Antibody Fv variants against a KEOPS complex Pcc1-like subunit

The antibody covers a patch of the Pcc1-like subunit of the Methanobacteriaceae KEOPS complex where a helix lies alongside the edge of a β-sheet. It is a largely polar surface, with asparagines, glutamines, lysines and glutamates set around a tyrosine and a few aliphatic side chains.

Target sequence: MDNKNILKNIETIFEVEFNSENHAQIIYNSIKPELSFSRNDRSTTTIQLKNKSIIIEINSKDVVSLRASINSYVRWINLSMEILKI

Starting Fv: VH: QVQLVQSGAEVKKPGASVKVSCKGSGYTFAYNYMHWVRQAPGQRLEWIGEIFPPKGITKYNQKFKGRVTLTVDISASTAYMELSSLRSEDTAVYYCARGNPTGGLNIWGQGTLVTVSS VL: DVVMTQSPLSLPVTPGEPASISCRSSQSVQESKYFKYLNWYLQKPGQSPQLLIYGASWRASGVPDRFSGSGSGTDFTLKISRVEAEDVGVYYCMQGLQLPHTFGQGTKVEIK

All the structures and binding changes described here come from computational prediction, not measurement. Numbering runs sequentially along each chain and follows no antibody scheme. Antibody residues are marked heavy or light, and each trial is compared with the baseline, the best design up to that point.

1. With light Y37Q, in CDR-L1, predicted affinity rises. The starting Fv cannot be placed on the target with confidence, whereas this variant settles into a defined position, with the glutamine just grazing target Q48. So small a contact hardly explains the gain. One possibility is that the tyrosine ring is too bulky for this spot and a slimmer, more flexible side chain lets the surrounding loops seat, but there is no reliable starting complex to check that against. The variant becomes the baseline.

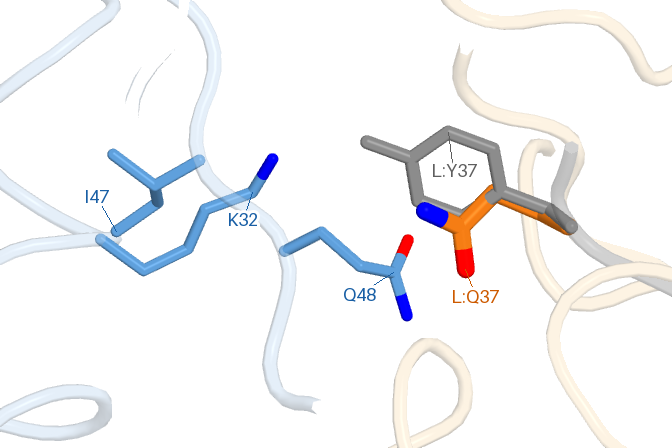
Light Y37Q near target K32, I47 and Q48, with the old side chain in gray, the new one in orange and target residues in blue. Dashes in these pictures mark polar contacts in a single prediction; only those that persist from model to model count as bonds in the text.

2. Heavy Y33R, in CDR-H1, is expected to reduce affinity. In the baseline the tyrosine rests against N29 on the target helix, and with arginine the complex no longer has a reliable arrangement. A long, charged side chain probably makes a poor packing partner for this neutral amide, and nearby target K32 may add some repulsion. The tyrosine stays.

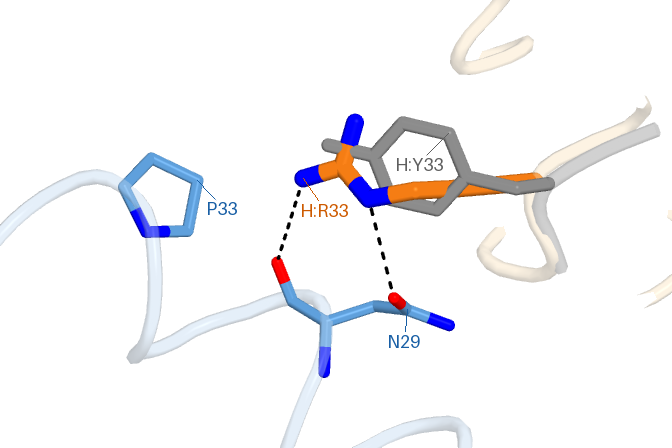
Heavy Y33R with target N29 and P33.

3. The pair heavy Y33I/light R59S scores below the baseline. Isoleucine still lies against target N29, and the serine in CDR-L2 brushes target N51 much as the arginine does. Elsewhere, heavy T102 trades its packing against target Y28 for a hydrogen bond to it. These contacts offer no clear cause, and the two substitutions cannot be separated. Taken with trial 2, however, the result suggests that the broad, flat ring of heavy Y33 is hard to replace. Neither substitution is kept.

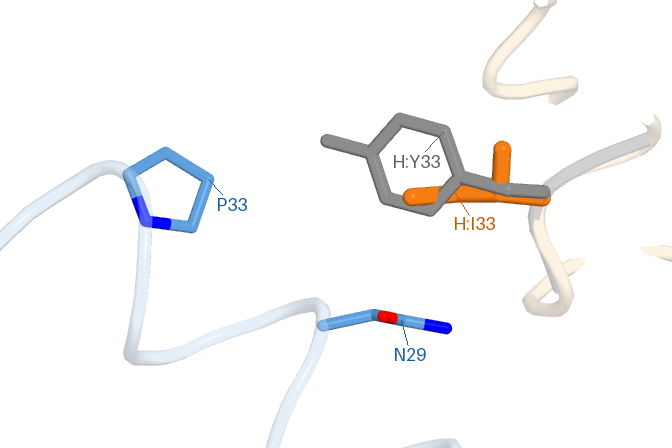
Heavy Y33I with target N29 and P33.

4. Heavy Y27F/T28L leaves predicted affinity about where it was. Both positions lie in CDR-H1. The ring at heavy 27 only skims target N22, with or without its hydroxyl, and leucine at heavy 28 leans on target I26 as threonine does. Making this stretch more hydrophobic brings no new partners within reach, and the baseline is unchanged.

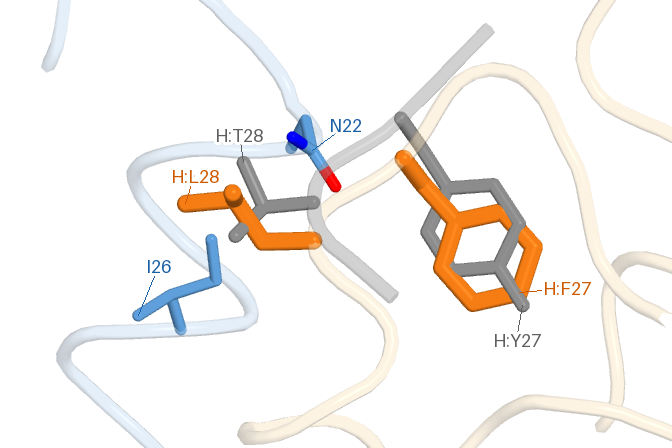
Heavy Y27F/T28L with target N22 and I26.

5. For light E31R/W58D, predicted affinity falls sharply. In the baseline, light E31 in CDR-L1 forms a salt bridge with target K32, while light W58 in CDR-L2 lies across target Q48 and K50. The variant has no dependable binding geometry. Arginine would put a positive charge beside a lysine, and aspartate would replace a large packing surface with a short, strongly solvated group. Either could contribute, and both are discarded.

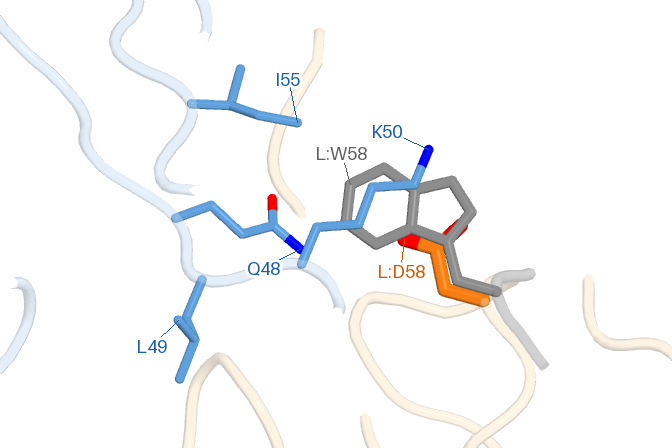
Light W58D with target Q48, L49, K50 and I55.

6. Heavy Y27N/light E31D scores about level with the baseline. The asparagine gives up the marginal contact with target N22, and neighboring heavy T28 comes away from target I26. Aspartate, one methylene shorter than glutamate, loses the salt bridge to target K32 and only grazes target T46 and I47. Meanwhile heavy K55 gains a salt bridge to target E34, and light Q37 a hydrogen bond to target Q48. The gains may offset the losses, and the bridge to target K32 appears dispensable here. The pair is not carried forward.

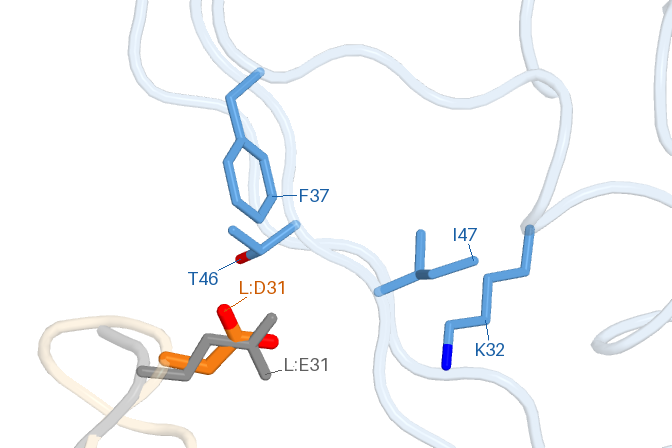
Light E31D with target K32, F37, T46 and I47.

7. Heavy F52N/light W58R gives a far lower predicted affinity. Two aromatic contacts go at once: heavy F52 in CDR-H2 against target N29, and light W58 against target Q48 and K50. No convincing complex remains to inspect. Asparagine presumably cannot supply the surface of a phenyl ring, and arginine would face a like charge in target K50, but this trial cannot divide the loss between them. Both rings are retained.

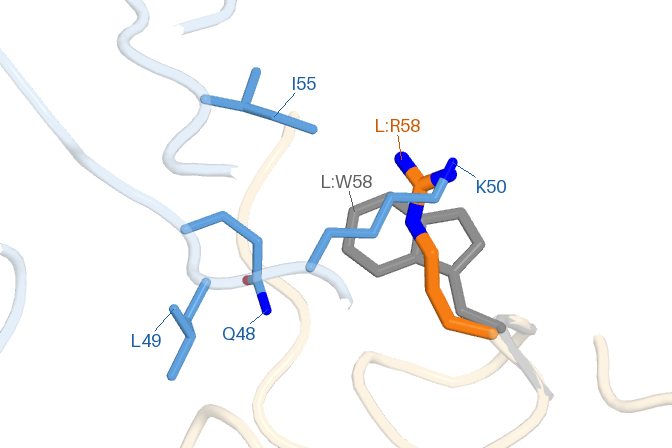
Light W58R, with the variant laid onto the earlier design's pose, beside target Q48, L49, K50 and I55.

8. With heavy N100Y/light W58E, predicted affinity is essentially unchanged. Heavy N100, in CDR-H3, sits against target Y28 and hydrogen-bonds to target N29. Tyrosine forgoes that bond but spreads over target Q25, Y28 and L49. The glutamate at light 58 keeps the packing with target K50, though not with target Q48. Around them, heavy P101 meets target K32 and light Q37 bonds to target Q48, while heavy T102 loses its packing with target Y28 and its hydrogen bonds to target Q48. The tryptophan is thus replaceable in this setting, perhaps because glutamate suits a neighboring lysine or because the new tyrosine compensates. The baseline stands.

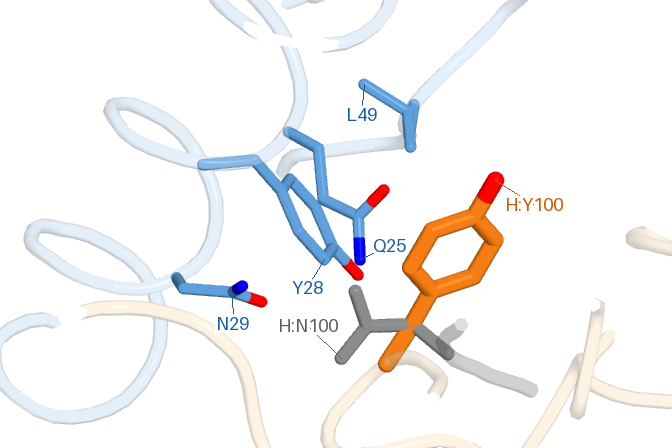
Heavy N100Y with target Q25, Y28, N29 and L49.

9. Heavy R98L, at the base of CDR-H3, is expected to have little effect on affinity. The arginine only just reaches target N22 and Q25, and leucine makes no consistent contact. The salt bridge from heavy K55 to target E34 and the hydrogen bond from light Q37 to target Q48 appear again, without a net benefit. The arginine seems to contribute little directly, and the substitution is not adopted.

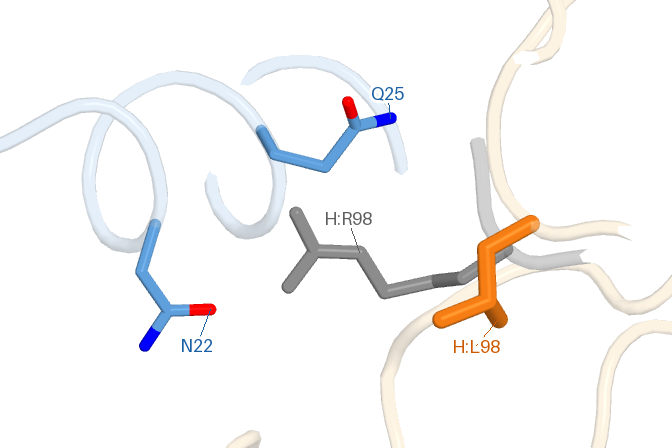
Heavy R98L with target N22 and Q25.

10. Light Y34F, in CDR-L1, scores on a par with the baseline. The tyrosine lies on the target sheet over E11, I13 and E57 and hydrogen-bonds to target E11. Phenylalanine lets go of target E11 but still covers the others. In addition, light W58 picks up target I55, and heavy T102 gains a hydrogen bond to target Y28 while losing its packing there and a bond to target Q48. The hydroxyl looks optional, plausibly because an exposed glutamate is about as well served by water. Tyrosine remains in the baseline.

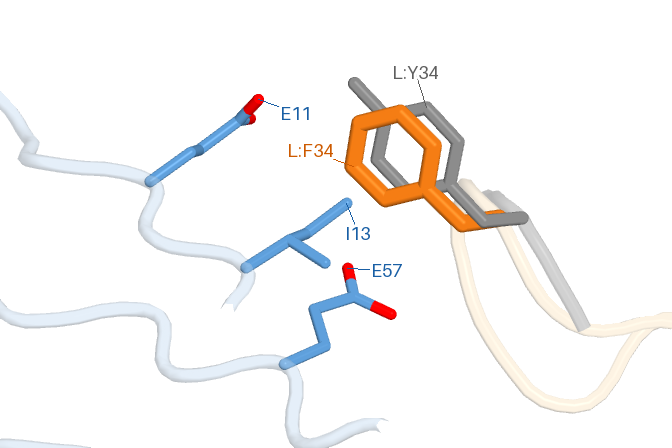
Light Y34F with target E11, I13 and E57.

11. Light K33N/Y54W is expected to reduce affinity greatly. Light K33, in CDR-L1, forms a salt bridge with target E11. Light Y54, although a framework residue, presses against target K50 and hydrogen-bonds to both the backbone and the side chain of target N51. After the two substitutions, the Fv's placement becomes uncertain. Asparagine removes the complementary charge, and tryptophan is bulkier than tyrosine and lacks its hydroxyl. At least one of these changes is probably costly, though the pair does not reveal which. Neither is kept.

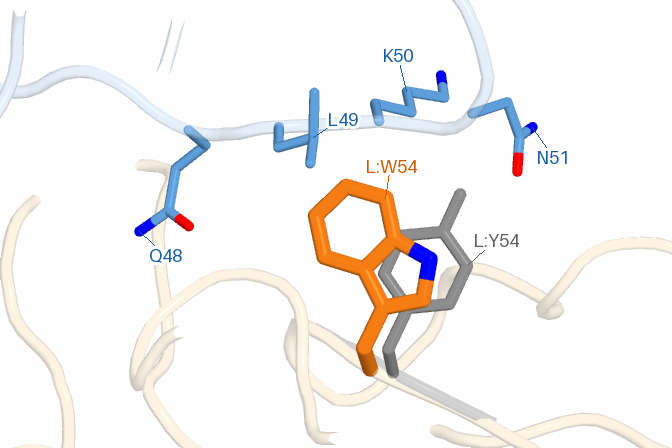
Light Y54W with target Q48, L49, K50 and N51.

12. After light S61H, in CDR-L2, predicted affinity holds steady. Serine and histidine each make only glancing contact with target E21, and farther off heavy T102 exchanges a hydrogen bond to target Q48 for one to target Y28. This looks like a rim position, with room for a larger side chain but little for it to grip. The baseline keeps its serine.

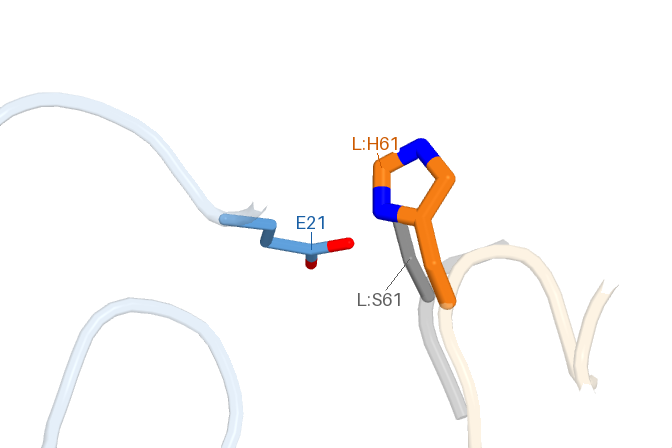
Light S61H with target E21.

13. Heavy F52S scores far below the baseline. The phenyl ring that lies against target N29 is gone, and so is any well-defined complex. Because this is a single substitution, the loss belongs to heavy 52, and it suggests that heavy F52N could have sufficed for the fall in trial 7. Heavy F52 and heavy Y33 seem to form an aromatic wall against target N29 that a small polar side chain cannot maintain. Phenylalanine stays.

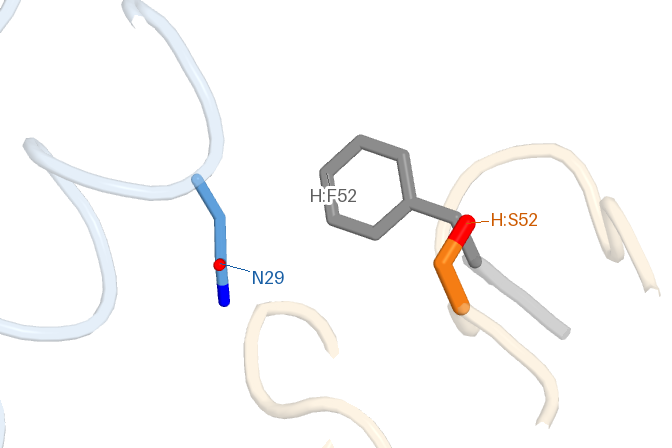
Heavy F52S with target N29.

14. With heavy T102D, in CDR-H3, predicted affinity rises by a large margin. Threonine packs against target Y28 and holds target Q48 through backbone and side-chain hydrogen bonds. Aspartate leaves target Q48 and concentrates on target Y28, both packing against it and hydrogen-bonding to it. Its neighbors adjust: heavy P101 now rests on target Y28 and K32, heavy N32 bonds to target Q25, and heavy N100 loses its bond to target N29. A carboxylate is a strong acceptor for a tyrosine hydroxyl, which may explain why it helps when variants with threonine bonded to that ring show no gain. A closer fit of the loops along the helix probably contributes too. This is the new baseline.

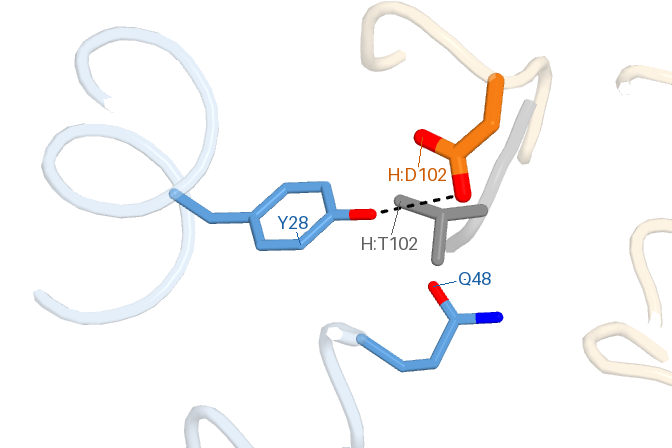
Heavy T102D, with the old binder laid onto the new pose, beside target Y28 and Q48.

15. For heavy N100T/G104I, both in CDR-H3, predicted affinity is higher. The asparagine by now only packs against target Y28, whereas threonine reaches both target Q25 and Y28. Isoleucine lightly touches target Q48 and L49, where glycine has no lasting contact. Heavy G99 gains a backbone hydrogen bond to target N29, while heavy P101 leaves target Y28 and light Q37 loses a bond to target Q48. The two β-branched residues may fill space and restrict the loop's flexibility, but neither is tested alone, so the credit goes to the pair. Both enter the baseline.

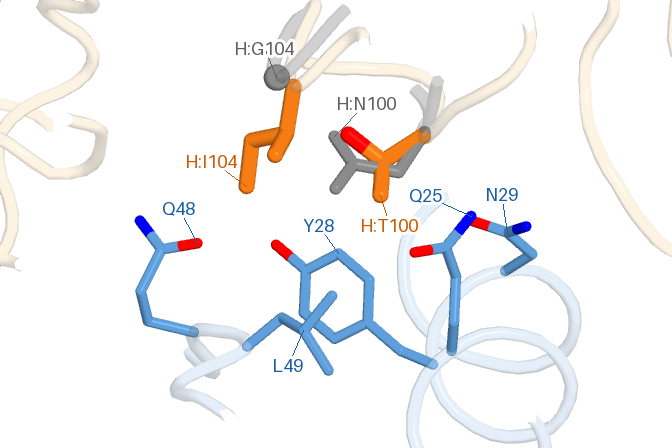
Heavy N100T/G104I with target Q25, Y28, N29, Q48 and L49.

16. Heavy R98S makes no appreciable difference to predicted affinity. Serine loses the arginine's faint contacts with target N22 and Q25, while heavy T28 settles against target I26 and heavy N32 gains a hydrogen bond to target N29. As with leucine in trial 9, the interface seems to need neither the length nor the charge of this arginine. The baseline is left as it is.

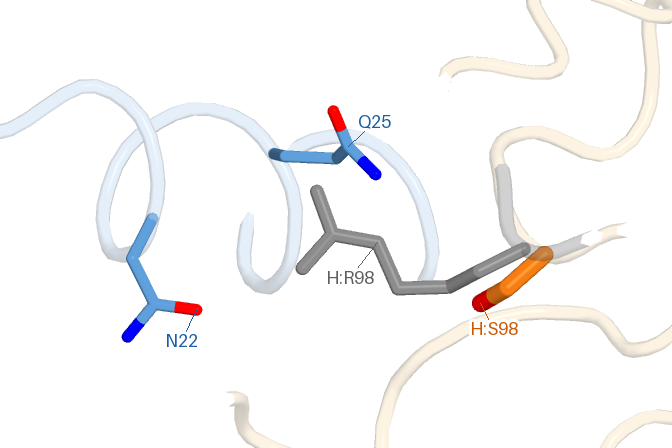
Heavy R98S with target N22 and Q25.

17. Light E31D, this time on its own, scores about the same as the baseline. Unlike in trial 6, the aspartate preserves the salt bridge to target K32, and light Q37 regains its hydrogen bond to target Q48. Either acidic side chain appears to serve here, and glutamate is retained.

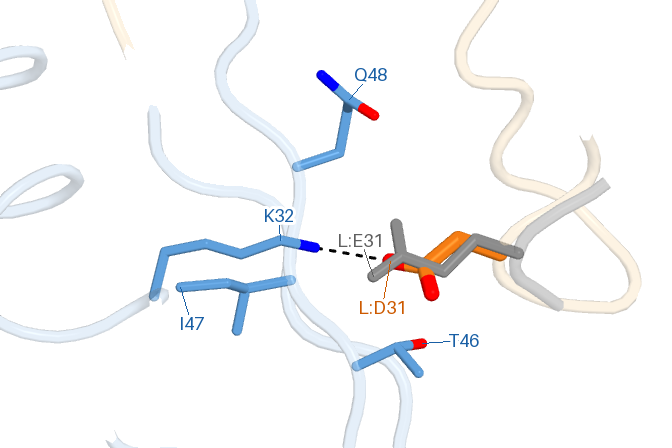
Light E31D with target K32, T46, I47 and Q48.

The best design overall is that of trial 15, which carries light Y37Q and heavy N100T/T102D/G104I. Its predicted affinity is far higher than that of the starting Fv, and its interface is modelled with confidence.

Final Fv: VH: QVQLVQSGAEVKKPGASVKVSCKGSGYTFAYNYMHWVRQAPGQRLEWIGEIFPPKGITKYNQKFKGRVTLTVDISASTAYMELSSLRSEDTAVYYCARGTPDGILNIWGQGTLVTVSS VL: DVVMTQSPLSLPVTPGEPASISCRSSQSVQESKYFKQLNWYLQKPGQSPQLLIYGASWRASGVPDRFSGSGSGTDFTLKISRVEAEDVGVYYCMQGLQLPHTFGQGTKVEIK

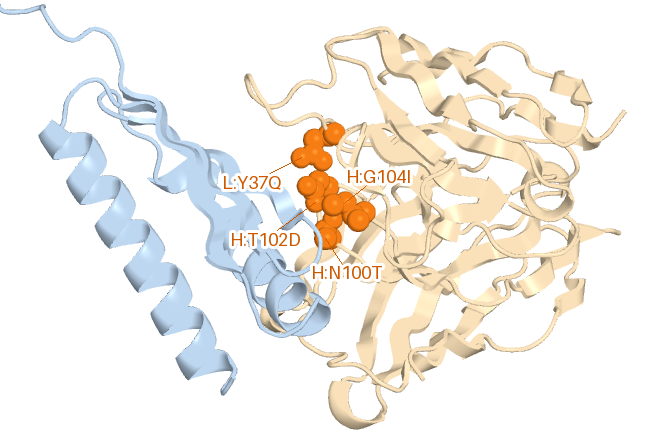
The final complex, with the target in pale blue, the Fv in pale orange and the side chains that differ from the start as orange spheres.

On the target helix, the predictions favor a close fit around Y28 and N29. Target N29 is best served by aromatic rings at heavy 33 and heavy 52, with the clearest evidence for heavy F52. Target Y28 favors an aspartate at heavy 102 that both packs and accepts a hydrogen bond, and threonine at heavy 100 together with isoleucine at heavy 104 raises predicted affinity further. Hydrogen bonds from heavy N32 and N106 to target Q25, and a salt bridge from heavy K55 to target E34, also appear in the final model, though no trial tests them.

In the light chain, which mainly covers the sheet, the predictions prefer glutamine to tyrosine at light 37. They accept either acid at light 31, opposite target K32, and either tyrosine or phenylalanine at light 34, beside the broadly packed but untested light F35. They also support keeping light K33 opposite target E11 and light Y54 against target K50 and N51, although those two are only changed together. Tryptophan is a sound choice at light 58, with glutamate tolerated in one combination.

The changes to avoid, on these predictions, are a small polar residue at heavy 52 and arginine at heavy 33. Paired substitutions also cast doubt on isoleucine at heavy 33, aspartate at light 58, and arginine facing a target lysine from light 31 or 58. Heavy 27, 28 and 98 and light 61 tolerate the substitutions tried but offer no predicted gain.